Editing a nanobody against a bacterial phosphoribosyltransferase domain protein

The surface covered by this nanobody was a patch of helices and neighboring loops on a bacterial phosphoribosyltransferase domain-containing protein. The patch offered hydrophobic side chains, several lysines and exposed backbone groups. All structures here were predicted, and each edit's effect on binding was estimated from the modelled interface, with nothing measured.

Target sequence: MGLLDLLFPKKCLECGQTGKYICGNCLKKVPPGGWINKETYSCFKYGGVIRKAIIALKYKYSAEIAGELAEICVKNLISNHFISGYRALVPIPLHWYRQNFRGFNQAEIIGEKIAKKMGWRFIPELLIKTKSTKSQVELKGPDRRKNLSGVFSLNPGILVSKYPSIILFDDVYTTGSTLSEAAKVLRRAGVKNVWGLTIAR

Starting nanobody: QVQLQESGGGLVQAGGSLRLSCAASGSTSNILMMGWYRQAPGKQRELVAVILNDVLWYADSVKGRFTISRDNAKNTVYLQMDSLRPEDTAVYYCNARAQDPDGTQYWGQGTQVTVSS

Structure prediction before any mutation:
Amino acid sequence: MGLLDLLFPKKCLECGQTGKYICGNCLKKVPPGGWINKETYSCFKYGGVIRKAIIALKYKYSAEIAGELAEICVKNLISNHFISGYRALVPIPLHWYRQNFRGFNQAEIIGEKIAKKMGWRFIPELLIKTKSTKSQVELKGPDRRKNLSGVFSLNPGILVSKYPSIILFDDVYTTGSTLSEAAKVLRRAGVKNVWGLTIAR
Amino acid sequence: QVQLQESGGGLVQAGGSLRLSCAASGSTSNILMMGWYRQAPGKQRELVAVILNDVLWYADSVKGRFTISRDNAKNTVYLQMDSLRPEDTAVYYCNARAQDPDGTQYWGQGTQVTVSS
């Protein structure tokens, strides 16, 4: 227990119990996320204390909340037999509009901690946003599919062939468009195994 | 190659304690994860506890009663089993997973734990 814990004790984001931001009792109330499809897994349903923790990170950087999210994600992976060998974790780059408001990438912060715990390689720089100024995706009907076509590219300074198995990581799965587009980029580059992982769905 | 040797099983009354040990030998530098599985008669093998870097994980049926720990100097993992119940009766297997791309698994031969009422 550090000095900051004496002055500013951690309280559960749902019930207020002292000790953790995500207490065990509140976590048990969150339904599991499960496999969304053959290639994408989500640890939890988006709700309860999980939703509150993700929202809290959207407004303010917290290494402690990110650490707790990473730990419960890893425990969920163990529970569900997603404990396999060497992989590389690649966080989804933050959408440009969210980068302007936060100054940090939740997927990167949480993903780094997951990778450390799992013994995976962490490569936040592999997938980058294309600098195309053609927000043309918005011009064809702003709610249309293919809004993310061409949004991602690979960092030319990284030899992607060194990583035959990649986990794409994002904090929340919504429509899956971001993960799908990122996965296409990796597969076109020859990555044999591409999986998606999110905290919540 | 990695060899795993379990010890510490036996017969104990309900409410009692046992400490299982799993010594790893051979090419252990590439071991990512170690843990314990158990298999009761007529049931499938189930994961009991895992130590994976700084993460300790326990099945719900043993949380608060079992403690996994590791001695890196001896390449040994322990399972302290307290408040044992007849339902904990099983063969307990040590498992290790390598950090190679396939996640190669290594298994011990198992040690019997019998909890009498």
């Amino acid at each position: 227990m550090g000095l900051l814990d004496l002055l500013f004790p951690k309280k559960c984001l749902e019930c207020g119990q002292t000790g953790k931001y995500i207490c065990g009792n509140c976590l048990k109330k969150v339904p599991p996320g499960g496999w969304i499809n053959k290639e994408t897994y989500s640890c939890f349903k988006y709700g309860g204390v999980i939703r509150k923790a993700i929202i809290a990170l959207k407004y303010k950087y917290s290494a402690e909340i990110a650490g707790e999210l990473a730990e419960i994600c890893v425990k969920n992976l163990i529970s569900n037999h997603f404990i396999s060998g060497y992989r590389a974790l690649v966080p989804i780059p933050l959408h440009w509009y969210r980068q302007n408001f936060r100054g940090f990438n939740q997927a990167e912060i949480i993903g780094e901690k997951i990778a450390k715990k799992m013994g995976w390689r962490f490569i936040p720089e592999l997938l980058i946003k294309t600098k195309s100024t053609k927000s043309q995706v918005e011009l064809k009907g702003p709610d249309r599919r293919k809004n993310l076509s061409g949004v991602f590219s690979l960092n030319p300074g990284i030899l992607v062939s060194k990583y035959p198995s990649i986990i794409l990581f994002d904090d929340v799965y919504t429509t899956g468009s971001t993960l799908s587009e990122a996965a296409k980029v990796l597969r076109r580059a020859g990555v044999k195994n591409v999986w998606g992982l999110t905290i919540a769905r | 190659q990695v060899q795993l040797q379990e010890s510490g099983g036996g017969l104990v009354q309900a409410g009692g304690s046992l400490r299982l040990s799993c010594a790893a030998s051979g090419s252990t530098s590439n071991i990512l994860m170690m843990g314990w599985y158990r298999q009761a008669p007529g049931k499938q093998r189930e994961l009991v506890a895992v130590i994976l870097n700084d993460v300790l994980w326990y099945a719900d049926s043993v949380k608060g009663r079992f403690t996994i720990s590791r001695d890196n100097a001896k390449n040994t993992v322990y399972l302290q089993m307290d408040s044992l119940r007849p339902e904990d009766t099983a063969v307990y297997y040590c498992n290790a997973r390598a950090q190679d791309p396939d996640g190669t698994q290594y298994w011990g031969q198992g040690t019997q734990v019998t909890v009498s009422s």

Numbering runs sequentially along each chain and follows no antibody scheme. In the starting model, the binder's CDR2 lay against two helical stretches of the target, Val74 to Ser79 and Lys116 to Met118, while CDR1 touched target Ile83 and Met118, and CDR3 reached Ile83 and Gly119. Every edit was made in the binder, and each mutant was built from and compared with the best design so far, which I call the working design.

L52M was predicted to diminish binding severely. The binder's Leu52, in CDR2, had rested against target Met118, and with methionine there the complex could not be modelled with confidence. Methionine is also hydrophobic, but it is longer, unbranched and more flexible, so this site may depend on leucine's particular shape. The starting sequence remained the working design.

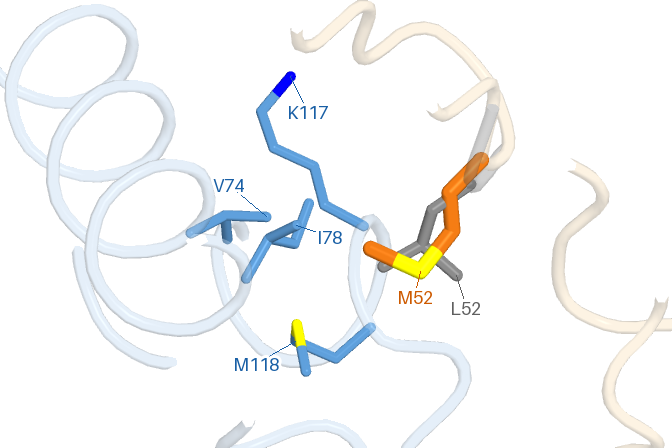
L52M with the old side chain in gray, the new one in orange, and target Val74, Ile78, Lys117 and Met118 in blue. In every panel, a dashed line is a polar contact in that particular model; the text counts only contacts that most of the models share.

With M33Q, predicted affinity rose. Met33 in CDR1 had packed against target Ile83, whereas the glutamine found no lasting partner. Elsewhere, binder Leu52 gained packing on target Ile78, and the backbone of binder Pro101 formed a hydrogen bond to target Arg87. Binder Trp57 lost its hydrogen bond to target Ser79, and binder Arg97 stopped packing on Ile83. The benefit may have come from the nanobody settling a little differently, since glutamine contributed no steady contact itself. M33Q was carried forward.

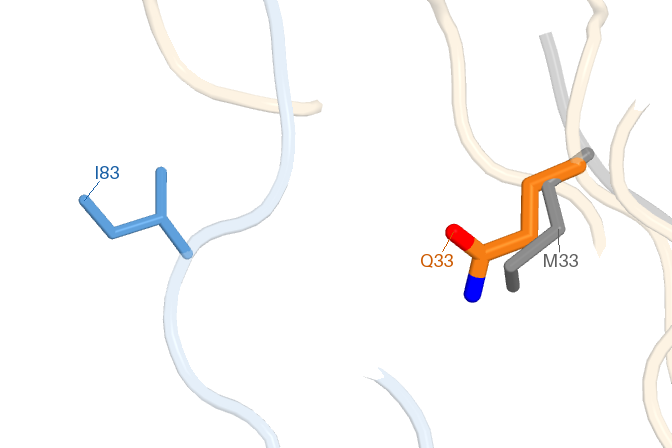
M33Q shown beside target Ile83.

P101Y, in CDR3, was computed to be favorable. The tyrosine kept the backbone hydrogen bond that proline had made to target Arg87 and added packing against target Tyr86, Pro164 and Ser165. An aromatic ring reaches much farther than proline and offers a flat face to other rings, which plausibly let it cover this loop surface. The working design became M33Q+P101Y.

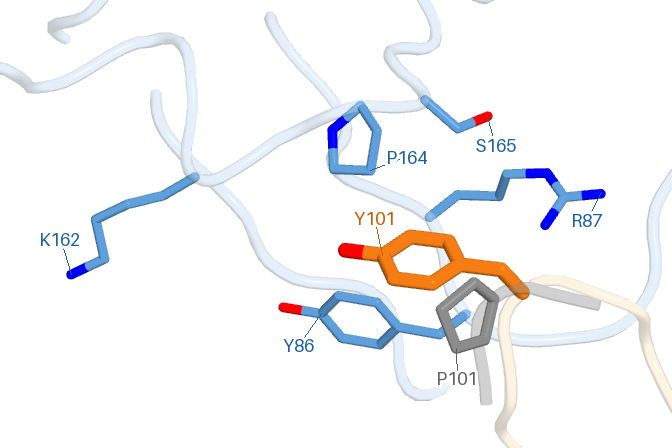
P101Y among target Tyr86, Arg87, Lys162, Pro164 and Ser165.

For L52I+W57V+A98E, predicted affinity fell sharply. In CDR2, Ile52 kept leucine's contact with target Met118 but lost Ile78, and Val57 retained target Lys75 and Ile78 but no longer reached Ser79 as tryptophan had. In CDR3, Ala98 had grazed target Gly85, while Glu98 had no stable contact. Binder Gln99 picked up packing on target Tyr86. Thinner coverage of the helix is a reasonable explanation, although the three edits could not be separated. None was kept.

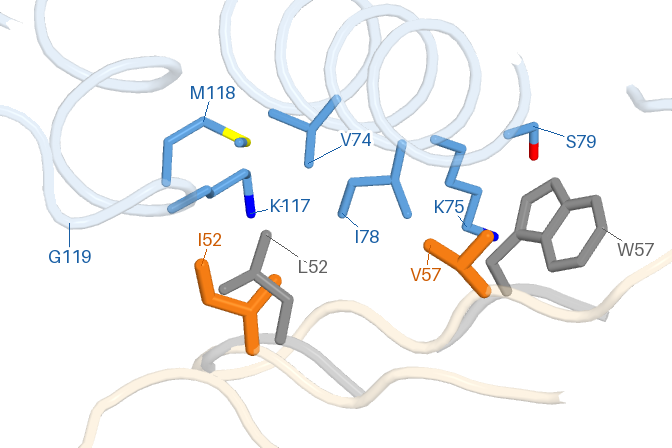
W57V and L52I near target Val74, Lys75, Ile78, Ser79, Lys117, Met118 and Gly119.

D54E+W57Y+R97A was computed to be strongly unfavorable, and it gave no reliable model of the complex. In the working design, binder Asp54 formed a salt bridge with target Lys117, Trp57 lay across target Lys75, Ile78 and Ser79, and Arg97 packed on and hydrogen-bonded to target Ser84. Glutamate keeps the charge but holds it farther out, tyrosine is a smaller aromatic, and alanine has neither arginine's reach nor its hydrogen bond donors. This mutant alone could not show which mattered, and it was dropped.

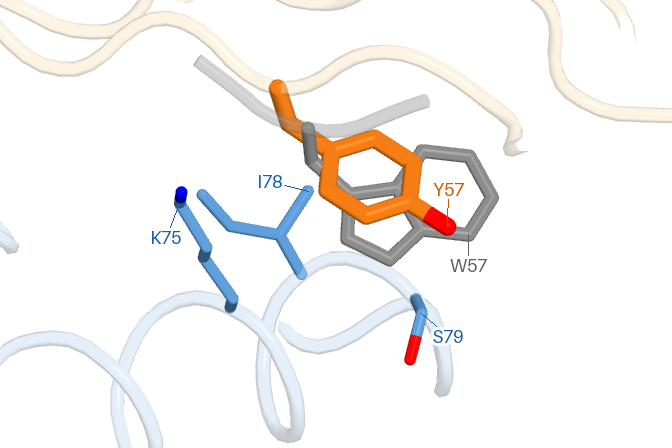
The W57Y edit of this mutant, with target Lys75, Ile78 and Ser79.

L52R+V55S+G103E was predicted to diminish binding greatly, leaving the nanobody's placement uncertain. Binder Leu52 had packed on target Ile78 and Met118, Val55 had nestled among target Val74, Lys75 and Lys117, and Gly103 in CDR3 had brushed target Ser84 and Gly85. Putting a charge and a small polar group into two hydrophobic contacts could well be costly, as could replacing a flexible glycine with glutamate. The working design was unchanged.

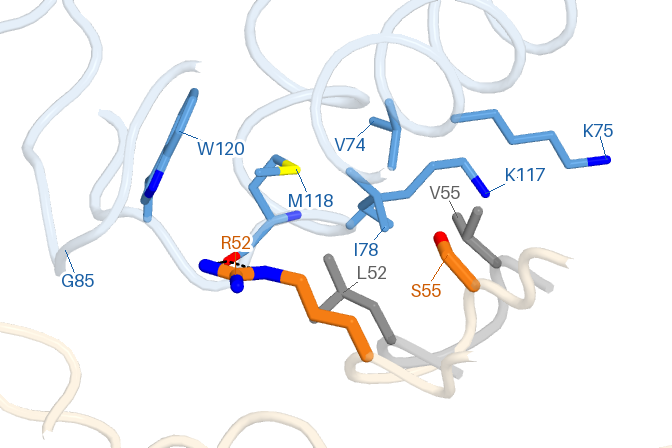
L52R and V55S with target Val74, Lys75, Ile78, Gly85, Lys117, Met118 and Trp120.

L56V lowered predicted affinity. Both leucine and valine at this CDR2 position made only glancing contact with target Lys75, so the contacts did not explain the loss. Leucine stayed.

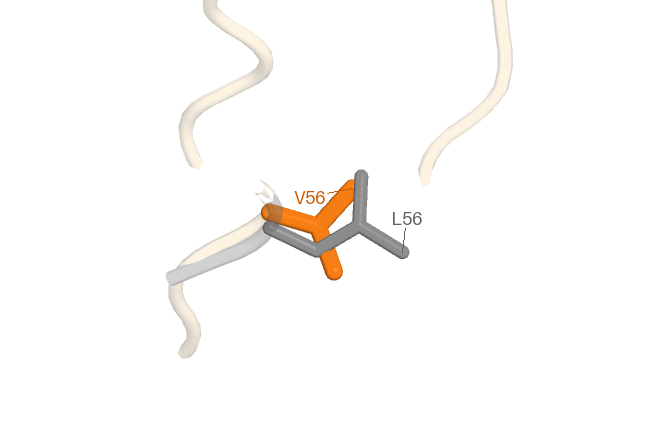
L56V, with no target residue near enough to be drawn.

On its own, W57Y was computed to be about neutral. Tyrosine preserved tryptophan's packing on target Ile78 and Ser79, though not on Lys75, suggesting that a single aromatic ring covered enough of the helix. It also suggested that the earlier D54E+W57Y+R97A result owed more to the other two edits, or to the combination. Trp57 remained in the working design.

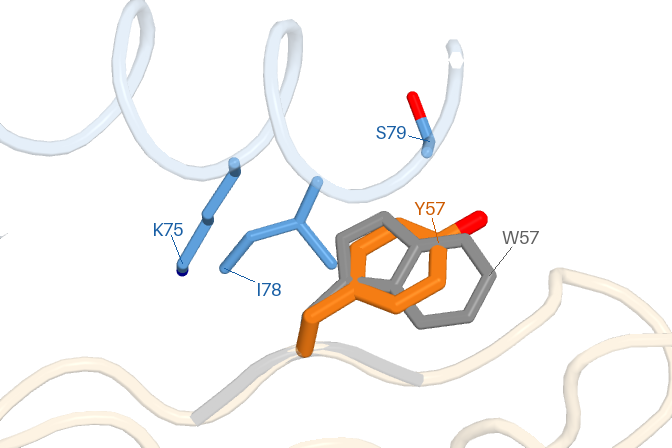
W57Y against target Lys75, Ile78 and Ser79.

Predicted affinity dropped steeply with L52R+D100L+Y101M, and no trustworthy binding arrangement emerged. The edits replaced binder Leu52 at target Ile78 and Met118, Asp100 at a backbone-to-backbone hydrogen bond with target Tyr86, and Tyr101 at target Tyr86, Arg87, Pro164 and Ser165. Arginine had now appeared at position 52 in two badly affected mutants, consistent with a charge being unwelcome there, but the loss of the CDR3 ring may have counted too. The mutant was discarded.

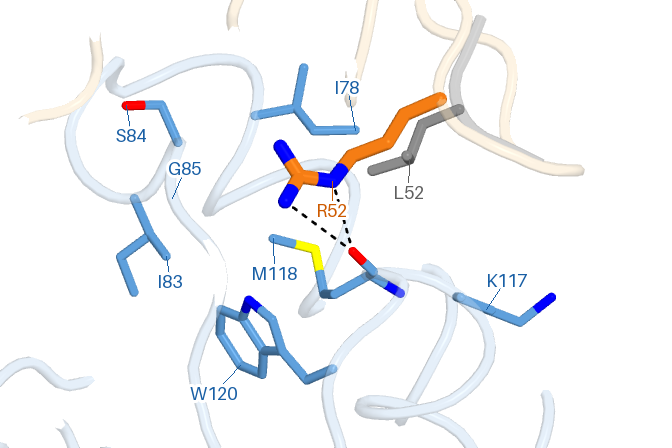
The L52R edit of this mutant, with target Ile78, Ile83, Ser84, Gly85, Lys117, Met118 and Trp120.

D54Y+R97W+Y101L was computed to be highly unfavorable, again without a dependable model. Tyrosine at binder position 54 removed the charge that had paired with target Lys117. Tryptophan at 97 put a rigid ring where arginine had bonded to target Ser84, and leucine at 101 took away the ring that had lain on target Tyr86 and Pro164. Any of these might have been responsible, and all were left behind.

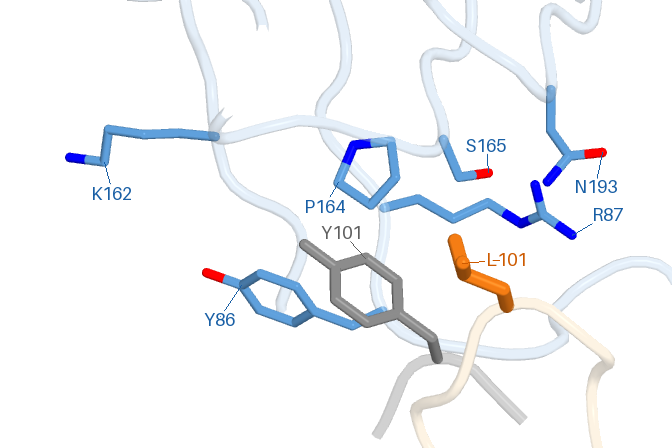
The Y101L edit of this mutant, with target Tyr86, Arg87, Lys162, Pro164, Ser165 and Asn193.

D102P left predicted affinity essentially unchanged. Asp102 in CDR3 had no consistent contact, and proline only skimmed target Ser84 and Arg87. Next door, binder Tyr101 gained a hydrogen bond to target Asn193 but lost its packing on Tyr86, changes that may have offset each other. The edit was not adopted.

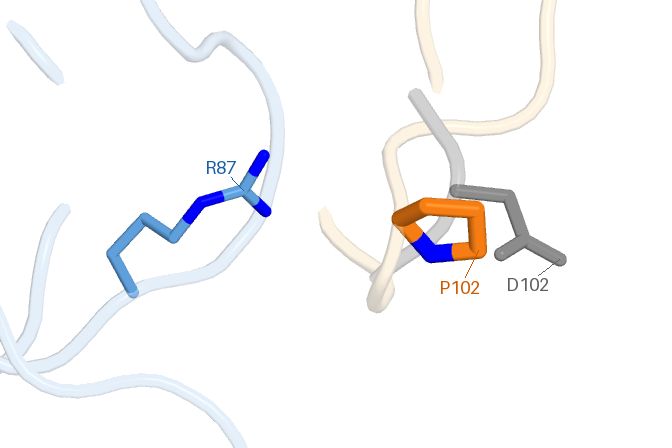
D102P next to target Arg87.

L56Y+Q99E+D100F was predicted to diminish binding by a wide margin. Tyr56, like leucine, hardly met target Lys75. Binder Gln99 had hydrogen-bonded to the backbone of target Met118 and Gly119, whereas Glu99 only grazed Gly85 and Gly119. Phe100 lost aspartate's backbone bond with target Tyr86 and made just a faint contact there.

The rest of the interface shifted as well. Binder Leu32 gained packing on target Ser84 and Gly119, and Gln33 bonded to Ser84, but binder Val50 left target Ile78 and Tyr101 left Pro164. A charged glutamate cannot donate a hydrogen bond to a backbone carbonyl as glutamine can, which may explain part of the loss. The working design stood.

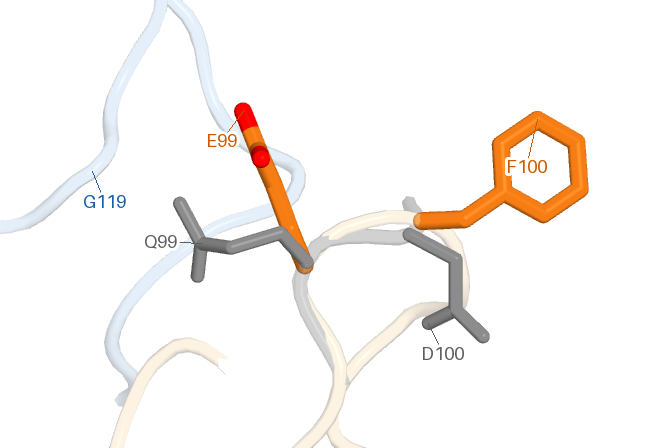
D100F and Q99E near target Gly119, with the old binder overlaid on the new pose.

L32D brought a large fall in predicted affinity. Leucine and aspartate at this CDR1 position both touched target Met118 and Gly119 only lightly, but binder Asn53 lost its hydrogen bond to the backbone of target Lys116. A carboxylate beside a hydrophobic side chain and backbone carbonyls may have been hard to accommodate, unsettling CDR2 in turn. Leu32 was retained.

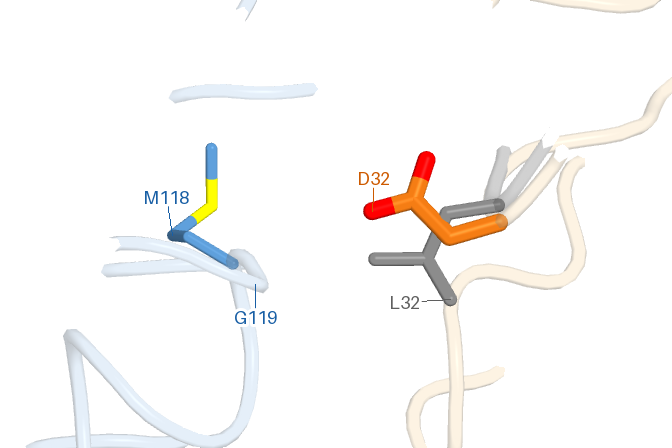
L32D beside target Met118 and Gly119.

L56R made no appreciable difference to predicted binding. Arginine, like leucine, stayed at the fringe of target Lys75. Tolerance of a charge suggested an exposed position, so valine's earlier penalty may have reflected its branching near the backbone. The working design kept leucine.

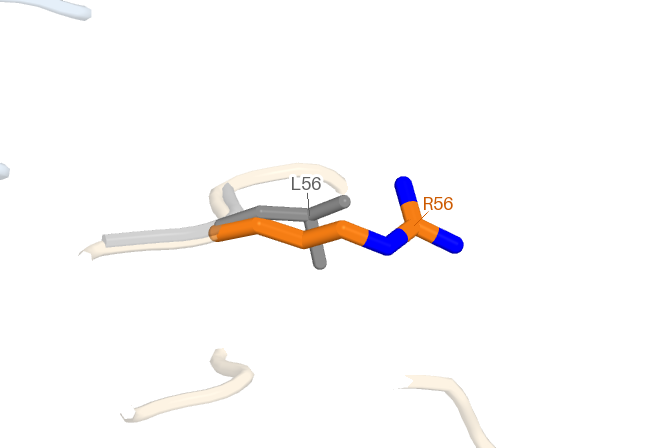
L56R, with no target residue within drawing range.

W57Y+A98L+Q99N was predicted to boost binding. Tyr57 packed on target Lys75, Ile78 and Ser79, just as tryptophan had. Leu98 gave up alanine's slight contact with target Gly85 and found no steady replacement. The shorter Asn99 kept glutamine's hydrogen bond to the target Gly119 backbone, lost the one to Met118, and added packing on Tyr86. Binder Leu32 also settled against target Met118. Since W57Y alone had been neutral, the gain probably involved the CDR3 edits, though neither was tested singly. All three were carried forward.

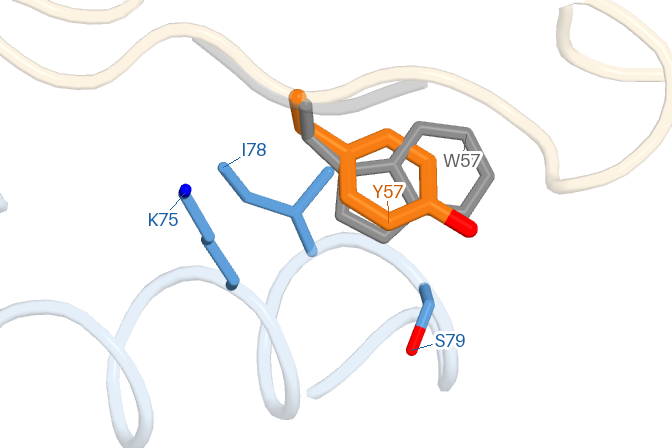
The W57Y edit of this mutant, with target Lys75, Ile78 and Ser79.

The best design overall was M33Q+W57Y+A98L+Q99N+P101Y. Its predicted affinity was far above that of the starting nanobody, and its interface was modelled with confidence.

Final nanobody: QVQLQESGGGLVQAGGSLRLSCAASGSTSNILQMGWYRQAPGKQRELVAVILNDVLYYADSVKGRFTISRDNAKNTVYLQMDSLRPEDTAVYYCNARLNDYDGTQYWGQGTQVTVSS

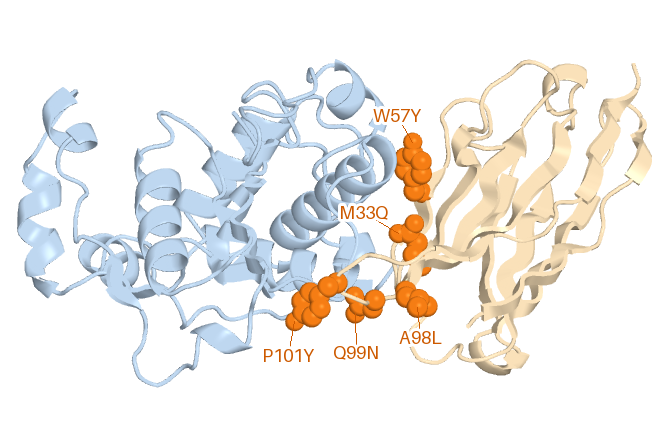
The whole final complex, with the target in pale blue, the binder in pale orange and the side chains that differ from the start as orange spheres.

For this target, the predictions favored hydrophobic cover over Val74, Ile78 and Met118, supplied by binder Leu32, Val50, Leu52 and Val55, with tyrosine or tryptophan at 57 lying along the helix. Beside these, binder Asn53 bonded to the backbone of target Lys116 and Lys117, and Asp54 paired with Lys117. Glutamine was preferred to methionine at binder position 33, despite making no steady contact.

In CDR3, the favored arrangement had Arg97 at target Ser84, an amide side chain at 99 for the Gly119 backbone, Asp100 pairing its backbone with Tyr86, and a tyrosine at 101 on Tyr86 and Pro164. Positions 56 and 102 accepted arginine and proline, respectively, without predicted gain. The clearest things to avoid were methionine at 52, aspartate at 32 and, less severely, valine at 56. The predictions also argued against other replacements of Leu52, against altering Asp54, Val55, Arg97, Asp100 or Tyr101, and against valine at 57 or glutamate at 99, although that evidence came only from combined edits.